# A nanobody against a TfoX/Sxy family protein

The surface covered by this nanobody belonged to a TfoX/Sxy family protein from Larkinella. It consisted mostly of strands and loops, with lysines and arginines surrounding a patch of methionine and aromatic side chains.

Target sequence: MAYNEKLANRVREELASFPTLEEQTKRGGLSFRIDHKLVVHVKDDELMIRCEKEMTDELSGRPGARPYVMKGRQVMKGWLLIDPVGTSRQADLTDWLIITLAATARAKTTRKRAK

Starting nanobody: QVKLQESGGGLVQPGESLTLSCAVSVRGRIIEIMGWYRQAPGKQREMVASIDNDGDAFYLDSVKGRFTVSRDNTKNTVKLQMNSLKPEDTAIYYCNAVVLYRGDLDEYWGQGTQVTVSS

Predicted complex (target, then binder):
């Protein structure tokens, strides 16, 4: 198993109230989806979450947070990795989940603004 | 299906220029990052340049000021303008795309095109 089961259980409990919550093993980790969209991925001891693109730099300054970077690329705006320092307290985990849920929901609410 | 098709490699003299181009076929998906990697014989593949869908570009330090990456989001193409080429730029250059689908980020690679700078 390539993800921390205790961390995954903590995420599951926080998201349990969403009736469309789905879990899927992917890439050696565990993906949590709401309405078929990824909201958090747990691999090893870390979380991968979404955030607003413009908030990436600010949120990366929090303990345990860094921008997601794929294979030597610079920052992937709107994506963060959170290590155990950033998730050890339940309140911090809850805050990260609020951030990723809000970022996912905003993608759906902007389609009415065109024209 | 995501397909990448590269063009523009070749043999040049030091100081000359080449333009690499890559067309990315994708349906109903967002291409978050497009870019170029290179691999010389016996070396690890390294990122040369990448560009996100806002147009923010990033470069390997040794190519800054000589190479320019650009993308056309309408045609889903990425180009690498390589100026002032040096023998150490000799490598196979690979097009790369990071594609978003339902929150998943998936990485795709081209077949590679050879760039040779003779000394």
């Amino acid at each position: 198993m390539a993800y921390n089961e205790k961390l995954a259980n903590r995420v599951r409990e926080e998201l349990a109230s969403f009736p469309t919550l789905e879990e899927q093993t992917k890439r050696g980790g565990l993906s949590f989806r709401i309405d078929h969209k990824l909201v958090v991925h747990v691999k090893d001891d870390e979380l991968m979450i979404r955030c607003e693109k413009e908030m990436t730099d600010e949120l990366s300054g929090r303990p345990g947070a860094r921008p997601y970077v794929m294979k030597g690329r610079q920052v992937m705006k709107g994506w963060l990795l959170i290590d155990p320092v950033g998730t050890s307290r339940q309140a911090d985990l809850t805050d990260w989940l609020i951030i990723t849920l809000a970022a996912t929901a905003r993608a759906k609410t902007t389609r009415k603004r065109a024209k | 299906q995501v397909k990448l098709q590269e063009s523009g490699g070749g043999l040049v003299q030091p100081g000359e220029s080449l333009t690499l181009s890559c067309a990315v076929s994708v349906r109903g998906r967002i291409i978050e990052i497009m870019g170029w990697y290179r691999q010389a014989p016996g070396k690890q593949r390294e990122m040369v340049a990448s560009i996100d869908n806002d147009g923010d570009a990033f470069y390997l330090d040794s190519v800054k000021g000589r190479f320019t990456v650009s993308r056309d989001n309408t045609k889903n193409t990425v180009k690498l303008q390589m100026n002032s080429l040096k023998p150490e730029d000799t490598a196979i250059y690979y097009c790369n795309a990071v594609v978003l689908y339902r929150g998943d980020l998936d990485e795709y690679w081209g077949q590679g095109t050879q760039v040779t700078v003779s000394s």

Numbering runs sequentially along each chain, without an antibody numbering scheme. All structures and binding effects here were computed, and only experiments could confirm them.

At the start, the binder's CDR3 loop laid Val98, Leu100 and Leu105 against a patch formed by target Tyr68, Met70, Met76 and Trp79. Acidic residues in CDR2 and CDR3 paired with the surrounding positive charges. Each mutant was compared with the baseline, the best design up to that point.

## 1. Position 103

Methionine in place of Gly103 was predicted to impair binding. This CDR3 glycine had grazed target Leu38, Arg50 and Trp79, and the mutant could not be placed reliably on the target. The loop may have needed glycine's small size or backbone flexibility there.

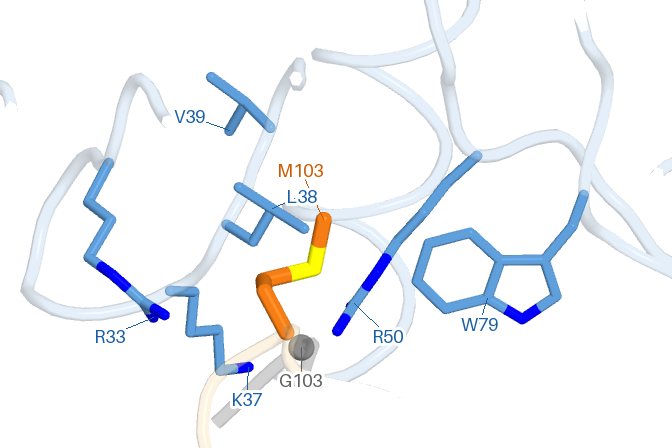
Methionine in place of Gly103, overlaid on the baseline pose near target Leu38, Arg50 and Trp79, with the old side chain gray, the new one orange and target residues blue. Here and below, any dashes link polar atoms that lie close in one sampled model; only those that persist from model to model count as bonds in the text.

## 2. Positions 33 and 107

Tryptophan in place of Ile33 and phenylalanine in place of Glu107 gave a predicted loss. In CDR1, Ile33 had rested against target Arg73 and Met76, while CDR3's Glu107 had formed a salt bridge with that arginine. No dependable complex emerged, so added bulk and lost charge both remained possible causes.

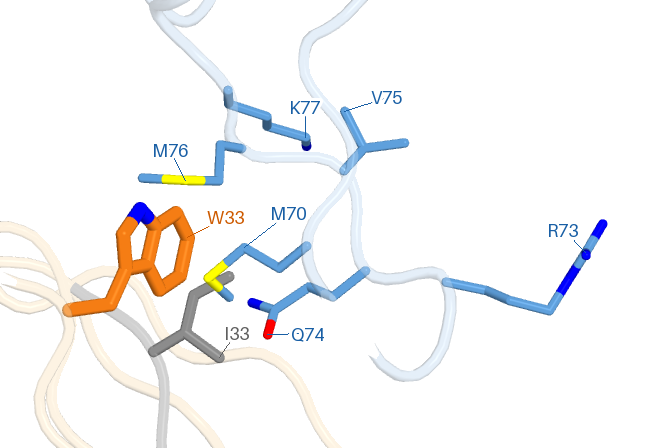
Tryptophan in place of Ile33, near target Arg73, Gln74 and Met76.

## 3. Position 100

Aspartate in place of Leu100 was predicted to boost binding greatly. The CDR3 leucine had leaned on target Trp79. Aspartate kept that contact and added a salt bridge to target Arg50, while binder Arg102 gained contact with target Lys37. A short acid apparently suited this spot, where a positive charge adjoined the aromatic ring. The mutant became the baseline.

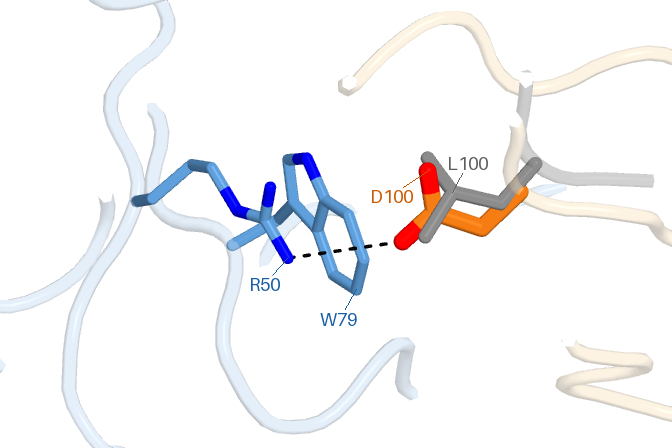
Aspartate in place of Leu100, with target Arg50 and Trp79.

## 4. Positions 28 and 58

With aspartate in place of both Gly28 and Phe58, the nanobody was predicted to bind more tightly. CDR1's new Asp28 only brushed target Thr109 and Thr110, and CDR2's position 58 gave up its contact with target Arg73. The binder moved, bringing Leu105 against target Met70 but separating Asp52 and Asp54 from target Lys77.

These contacts did not readily explain the gain, although extra negative charge may have suited so basic a target. Both swaps were carried forward.

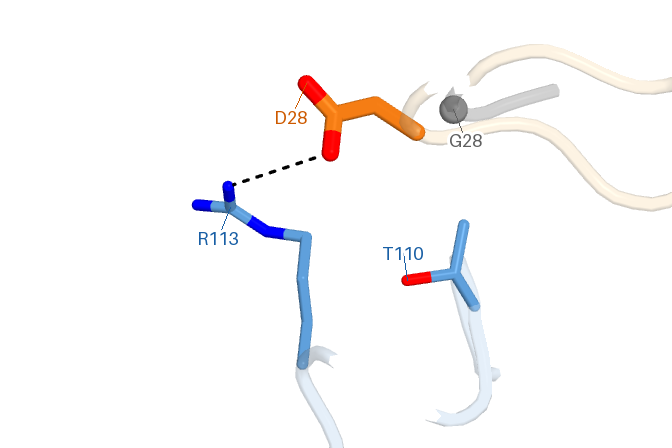
Aspartate in place of Gly28, near target Thr110 and Arg113.

## 5. Positions 29, 33, 54 and 104

A large predicted loss followed from tyrosine in place of Arg29, asparagine in place of Ile33, glutamate in place of Asp54 and glycine in place of Asp104. Glycine could not maintain the salt bridges from Asp104 to target Lys26 and Arg33. The binder settled differently, with Asp100 leaving target Arg50 for Arg33. New hydrogen bonds, including one from binder Asn33 to target Gln74, evidently did not compensate.

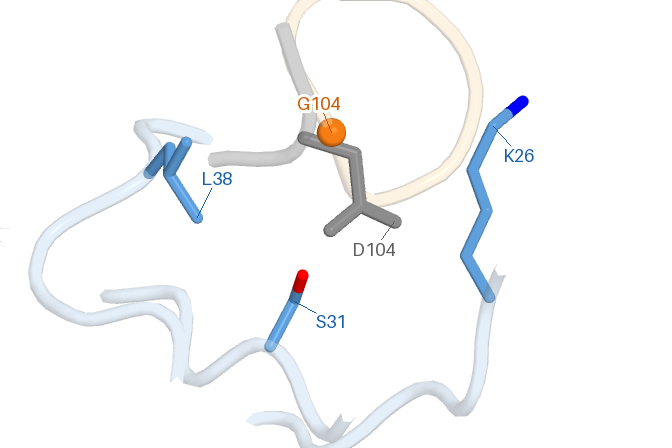
Glycine in place of Asp104, with the baseline overlaid on the new pose near target Lys26, Ser31 and Leu38.

## 6. Positions 33, 98, 103 and 105

Glutamate in place of Ile33, proline in place of Val98, tyrosine in place of Gly103 and isoleucine in place of Leu105 were predicted to diminish binding sharply. Binder Ile33, Val98 and Leu105 had all touched target Met76, so much of the nonpolar core changed at once. Without a credible bound structure, no single swap could be blamed.

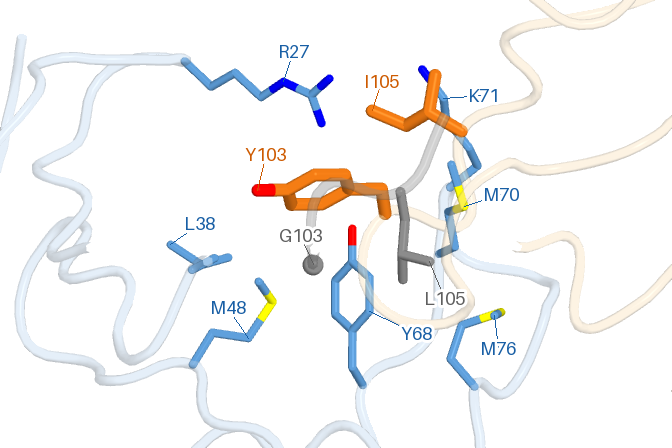
Isoleucine in place of Leu105 and tyrosine in place of Gly103, overlaid on the baseline pose near target Leu38, Tyr68, Met70 and Met76.

## 7. Position 102

Serine in place of Arg102 was predicted to impair binding. This CDR3 position kept its backbone hydrogen bonds to target Arg33 and Leu38 and added one to Arg50. However, serine no longer lay against target His36, and binder Glu107 lost its salt bridge to target Arg73. A longer side chain seemed useful for covering the histidine.

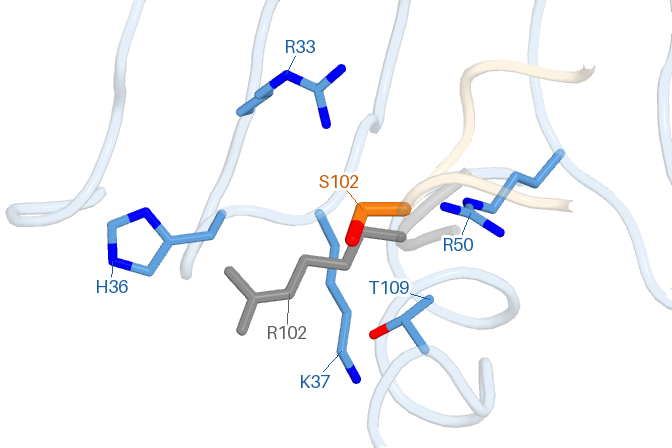
Serine in place of Arg102, near target Arg33, His36, Lys37 and Arg50.

## 8. Position 100

Tryptophan in place of Asp100 brought a large predicted loss. The mutant had no trustworthy placement on the target. Tryptophan could not reproduce the salt bridge to target Arg50, and its large ring may have crowded target Trp79.

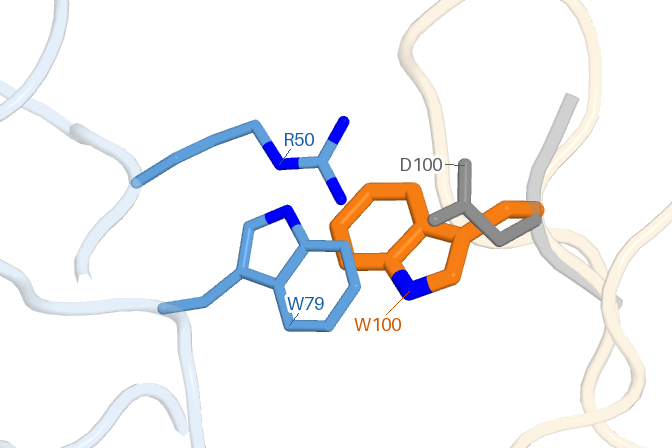
Tryptophan in place of Asp100, overlaid on the baseline pose beside target Arg50 and Trp79.

## 9. Position 52

With glutamate in place of Asp52, the nanobody was predicted to bind more weakly. The CDR2 aspartate had lacked a lasting partner, whereas glutamate reached target Lys53 and Lys77. Binder Tyr37, in the framework, exchanged its contact with target Arg73 for a hydrogen bond to Gln74.

The contacts left the loss unexplained. In general, exposed salt bridges can contribute little because water already solvates both partners well.

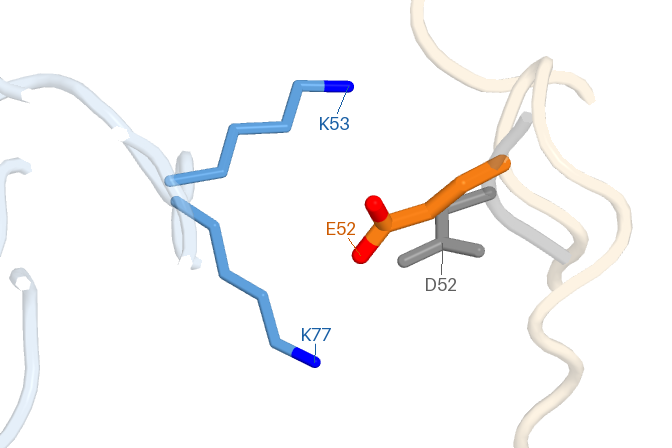
Glutamate in place of Asp52, with target Lys53 and Lys77.

## 10. Positions 32, 52, 103 and 105

Tyrosine in place of Glu32, asparagine in place of Asp52, and serine in place of both Gly103 and Leu105 were predicted to impair binding severely. CDR1's Glu32 had paired with target Lys53, and binder Leu105 had spanned the target's nonpolar patch. The mutant's placement was too uncertain to interpret, but removing that charge and that hydrophobic cover plausibly contributed.

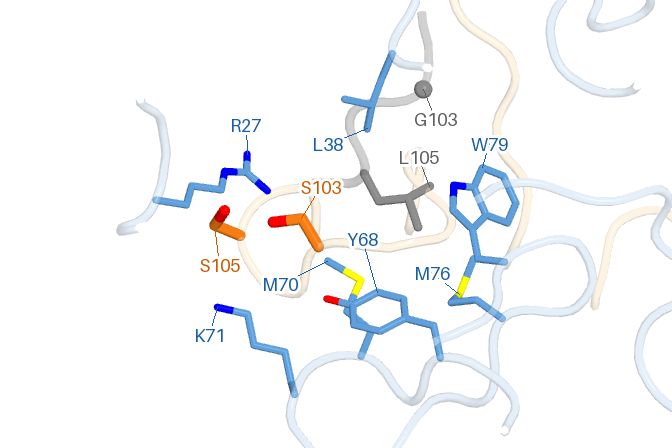
Serine in place of Leu105 and Gly103, overlaid on the baseline pose near target Leu38, Tyr68, Met70, Met76 and Trp79.

## 11. Positions 28, 30, 32 and 105

The mutant with glutamine in place of Asp28, valine in place of Ile30, tyrosine in place of Glu32 and isoleucine in place of Leu105 was predicted to bind far more weakly. Binder Tyr32 hydrogen-bonded to the backbone of target Lys77 but could not form a salt bridge with Lys53. Binder Ile105 lost touch with target Met76 and the hydrogen bond to Arg27, while position 30 slid from target Lys108 to Thr109 and Thr110. Any of these changes could have mattered.

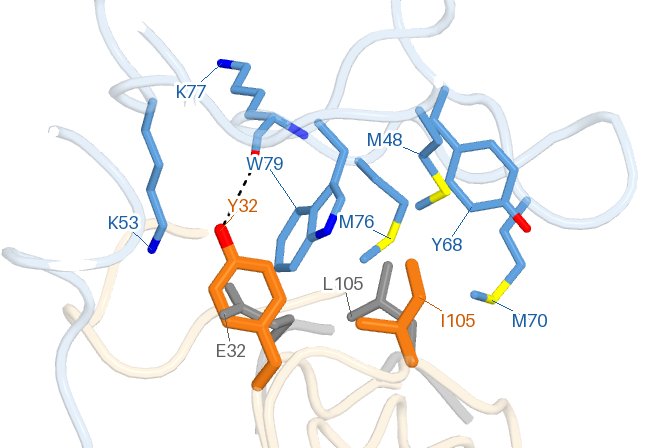
Isoleucine in place of Leu105 and tyrosine in place of Glu32, near target Lys53, Tyr68, Met70, Met76 and Trp79.

## 12. Positions 30, 33, 53 and 100

Asparagine in place of Ile30, threonine in place of Ile33, glutamine in place of Asn53 and glutamate in place of Asp100 produced a predicted loss. Binder Thr33 hydrogen-bonded to target Gln74, but Asn30 left target Lys108 and Gln53 lost the hydrogen bond to target Lys53. Despite keeping the negative charge, binder Glu100 only skimmed target Arg50 and Trp79, suggesting that side-chain length mattered too.

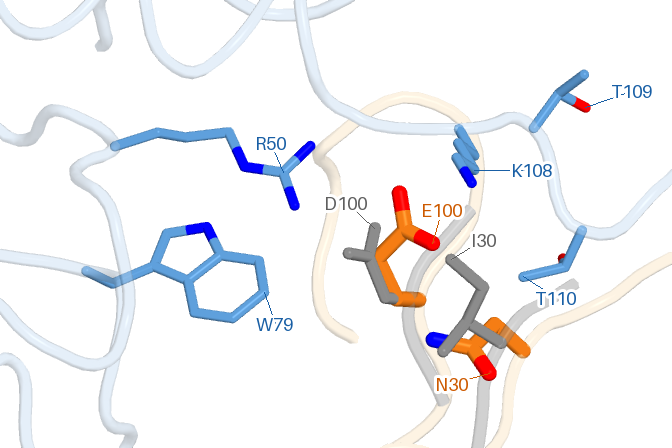
Asparagine in place of Ile30 and glutamate in place of Asp100, near target Arg50, Trp79 and Lys108.

## 13. Position 105

Isoleucine in place of Leu105, on its own, was predicted to diminish binding greatly. It still met target Met70, Met76 and Trp79 and kept the backbone hydrogen bond to Arg27, but it no longer reached Tyr68. Isoleucine has the same atoms as leucine and branches closer to the backbone, so the site appeared to select for shape as well as hydrophobicity.

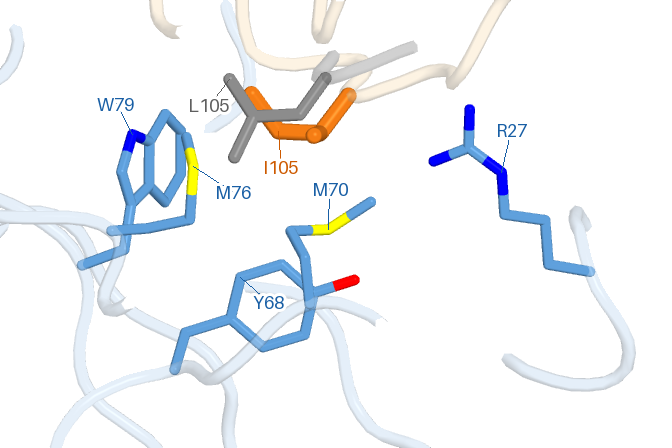
Isoleucine in place of Leu105, among target Arg27, Tyr68, Met70, Met76 and Trp79.

## 14. Positions 32, 53, 98 and 105

Aspartate in place of Glu32, glutamine in place of Asn53, isoleucine in place of Val98 and valine in place of Leu105 led to a large predicted loss. Binder Ile98 preserved valine's contacts. Asp32 kept the salt bridge to target Lys53 but fell short of Met76 and Trp79, and binder Gln53 had no stable partner. Binder Val105 missed target Tyr68 and Met76, consistent with a need for leucine's reach.

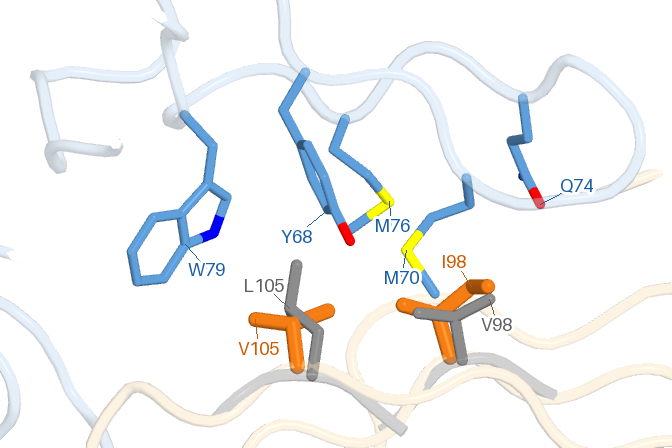
Valine in place of Leu105 and isoleucine in place of Val98, near target Tyr68, Met70, Met76 and Trp79.

## 15. Positions 32 and 54

Phenylalanine in place of Glu32 and tryptophan in place of Asp54 were predicted to impair binding substantially. Binder Phe32 retained target Met76 but lost Lys53 and Trp79, while Trp54, like the aspartate, hardly engaged the target. The binder was repositioned, and its Asp100 parted from target Arg50. Aromatic rings seemed poor substitutes for acids near this lysine, though neither swap was tested alone.

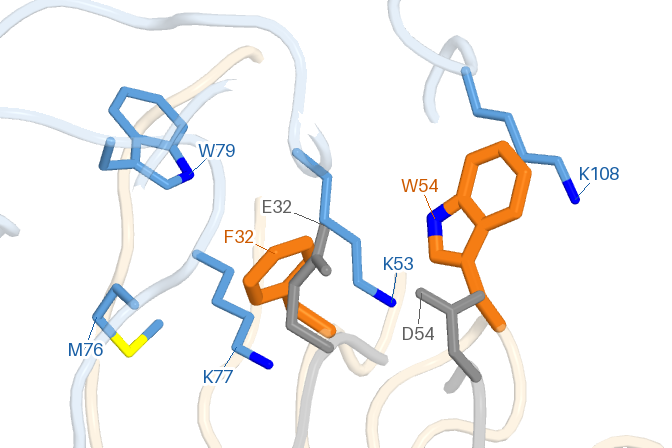
Phenylalanine in place of Glu32 and tryptophan in place of Asp54, near target Lys53, Met76, Lys77 and Trp79.

## 16. Positions 29, 98, 102 and 106

Phenylalanine in place of Arg29, isoleucine in place of Val98, leucine in place of Arg102 and glutamate in place of Asp106 were predicted to improve binding. CDR1's Phe29 settled against target Thr110, Arg113 and Ala114, where arginine had made only glancing contact. Binder Leu102 kept target His36, added Lys37 and Arg111, and formed backbone hydrogen bonds to Thr109 and Thr110. Binder Glu106 paired with target Arg113 instead of Arg27, and Ile98 extended to target Gln74.

Broader contact with the target's C-terminal tail probably helped, as may the removal of positive charge. No swap could be credited individually, and all four entered the baseline.

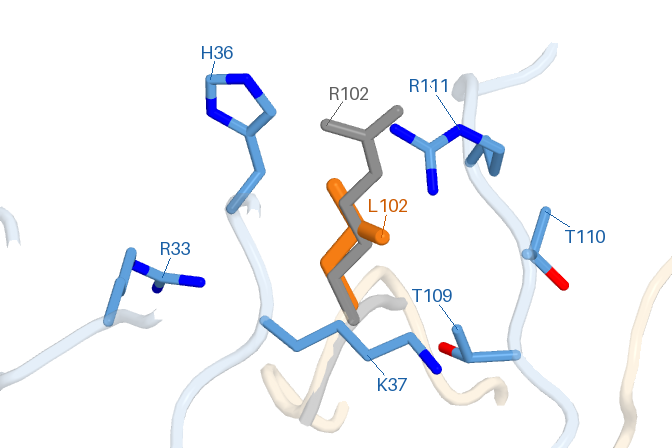
Leucine in place of Arg102, among target Arg33, His36, Lys37, Thr109, Thr110 and Arg111.

## 17. Positions 29, 52, 101 and 105

With threonine in place of Phe29, phenylalanine in place of Asp52, tryptophan in place of Tyr101 and alanine in place of Leu105, the nanobody was predicted to bind much more weakly. In the baseline, Phe29 and CDR3's Tyr101 had lain along the target's tail, and Asp52 had paired with target Lys53. No convincing complex was found. One likely factor was that alanine was too small to cover the target's nonpolar patch.

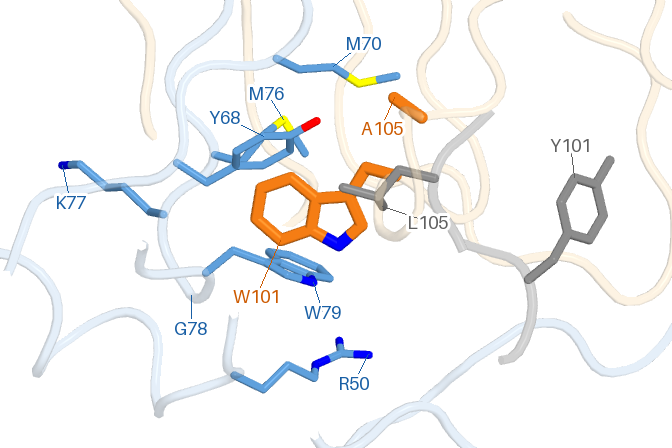
Tryptophan in place of Tyr101 and alanine in place of Leu105, overlaid on the baseline pose near target Arg50, Tyr68, Met70, Met76 and Trp79.

## 18. Positions 53 and 107

Aspartate in place of both Asn53 and Glu107 was predicted to diminish binding. Binder Asp53 turned a hydrogen bond with target Lys53 into a salt bridge. The shorter Asp107, however, held only target Lys71, where glutamate had also reached Arg73, and binder Phe29 lost its hold on the tail. Those losses may have outweighed the new pairing.

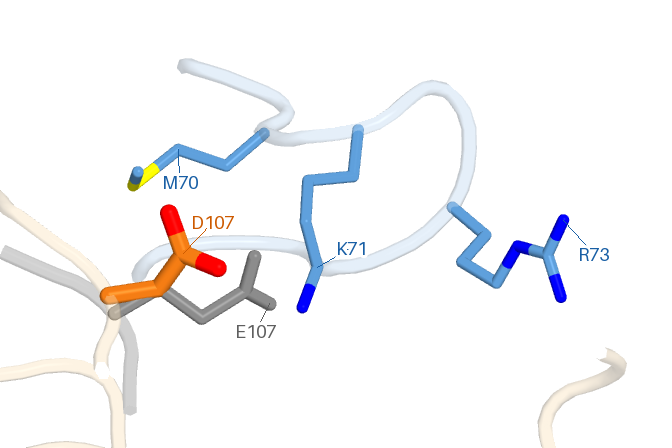
Aspartate in place of Glu107, near target Met70, Lys71 and Arg73.

## 19. Positions 29, 101, 103 and 107

Serine in place of Phe29, asparagine in place of Tyr101, glutamine in place of Gly103 and leucine in place of Glu107 resulted in a large predicted loss. Binder Ser29 and Asn101 largely let go of the target's tail, and Leu107 could not form salt bridges with target Lys71 and Arg73. The binder adopted a different pose, in which Gln103 met target Arg33 and His36 but Glu32 left target Lys53 and Trp79. The damage was probably shared among the swaps.

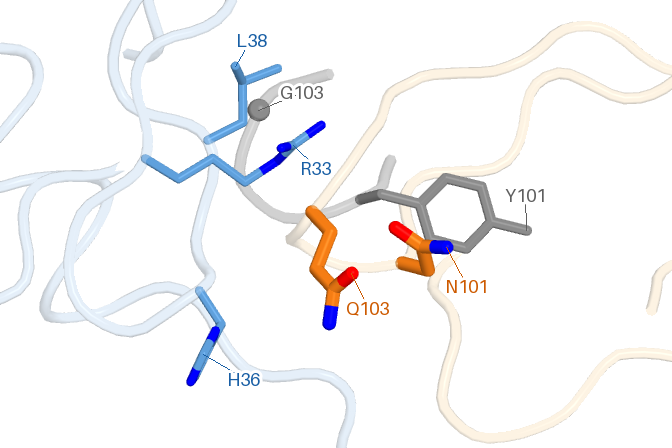
Glutamine in place of Gly103 and asparagine in place of Tyr101, with the baseline overlaid on the new pose near target Arg33, His36 and Leu38.

## The final design and its lessons

Mutant 16 was the best overall and was predicted to bind far more tightly than the starting nanobody, with a confidently modelled interface. Its new residues were Asp28, Phe29, Asp58, Ile98, Asp100, Leu102 and Glu106.

Final nanobody: QVKLQESGGGLVQPGESLTLSCAVSVRDFIIEIMGWYRQAPGKQREMVASIDNDGDADYLDSVKGRFTVSRDNTKNTVKLQMNSLKPEDTAIYYCNAIVDYLGDLEEYWGQGTQVTVSS

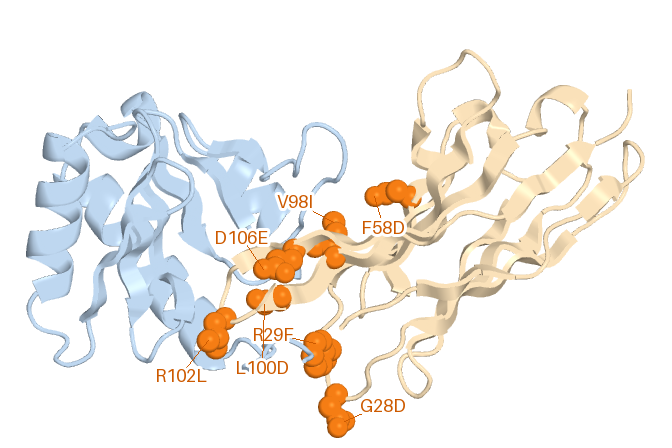
The final complex, with the target pale blue, the binder pale orange and side chains that differ from the start shown as orange spheres.

The predictions favored a closely fitted nonpolar core bordered by acids. Single swaps gave the clearest evidence: binder position 105 called for leucine against target Tyr68, Met70, Met76 and Trp79, and position 100 for aspartate beside target Arg50. Glycine was preferred at binder position 103, and a side chain long enough to cover target His36 at position 102.

Combined swaps gave less certain support to the rest. They favored binder Glu32 facing target Lys53, Asp104 facing Lys26, Arg27 and Arg33, and Glu107 facing Lys71 and Arg73. Binder Ile33 and Ile98 completed the core, while Phe29, Tyr101, Leu102 and Glu106 engaged the target's tail.

The predictions argued against smaller or beta-branched residues at binder position 105, bulk at 100 or 103, and aromatic rings at 32. They also discouraged treating similar residues as interchangeable: exchanging aspartate and glutamate often accompanied a predicted loss, even when a new salt bridge appeared.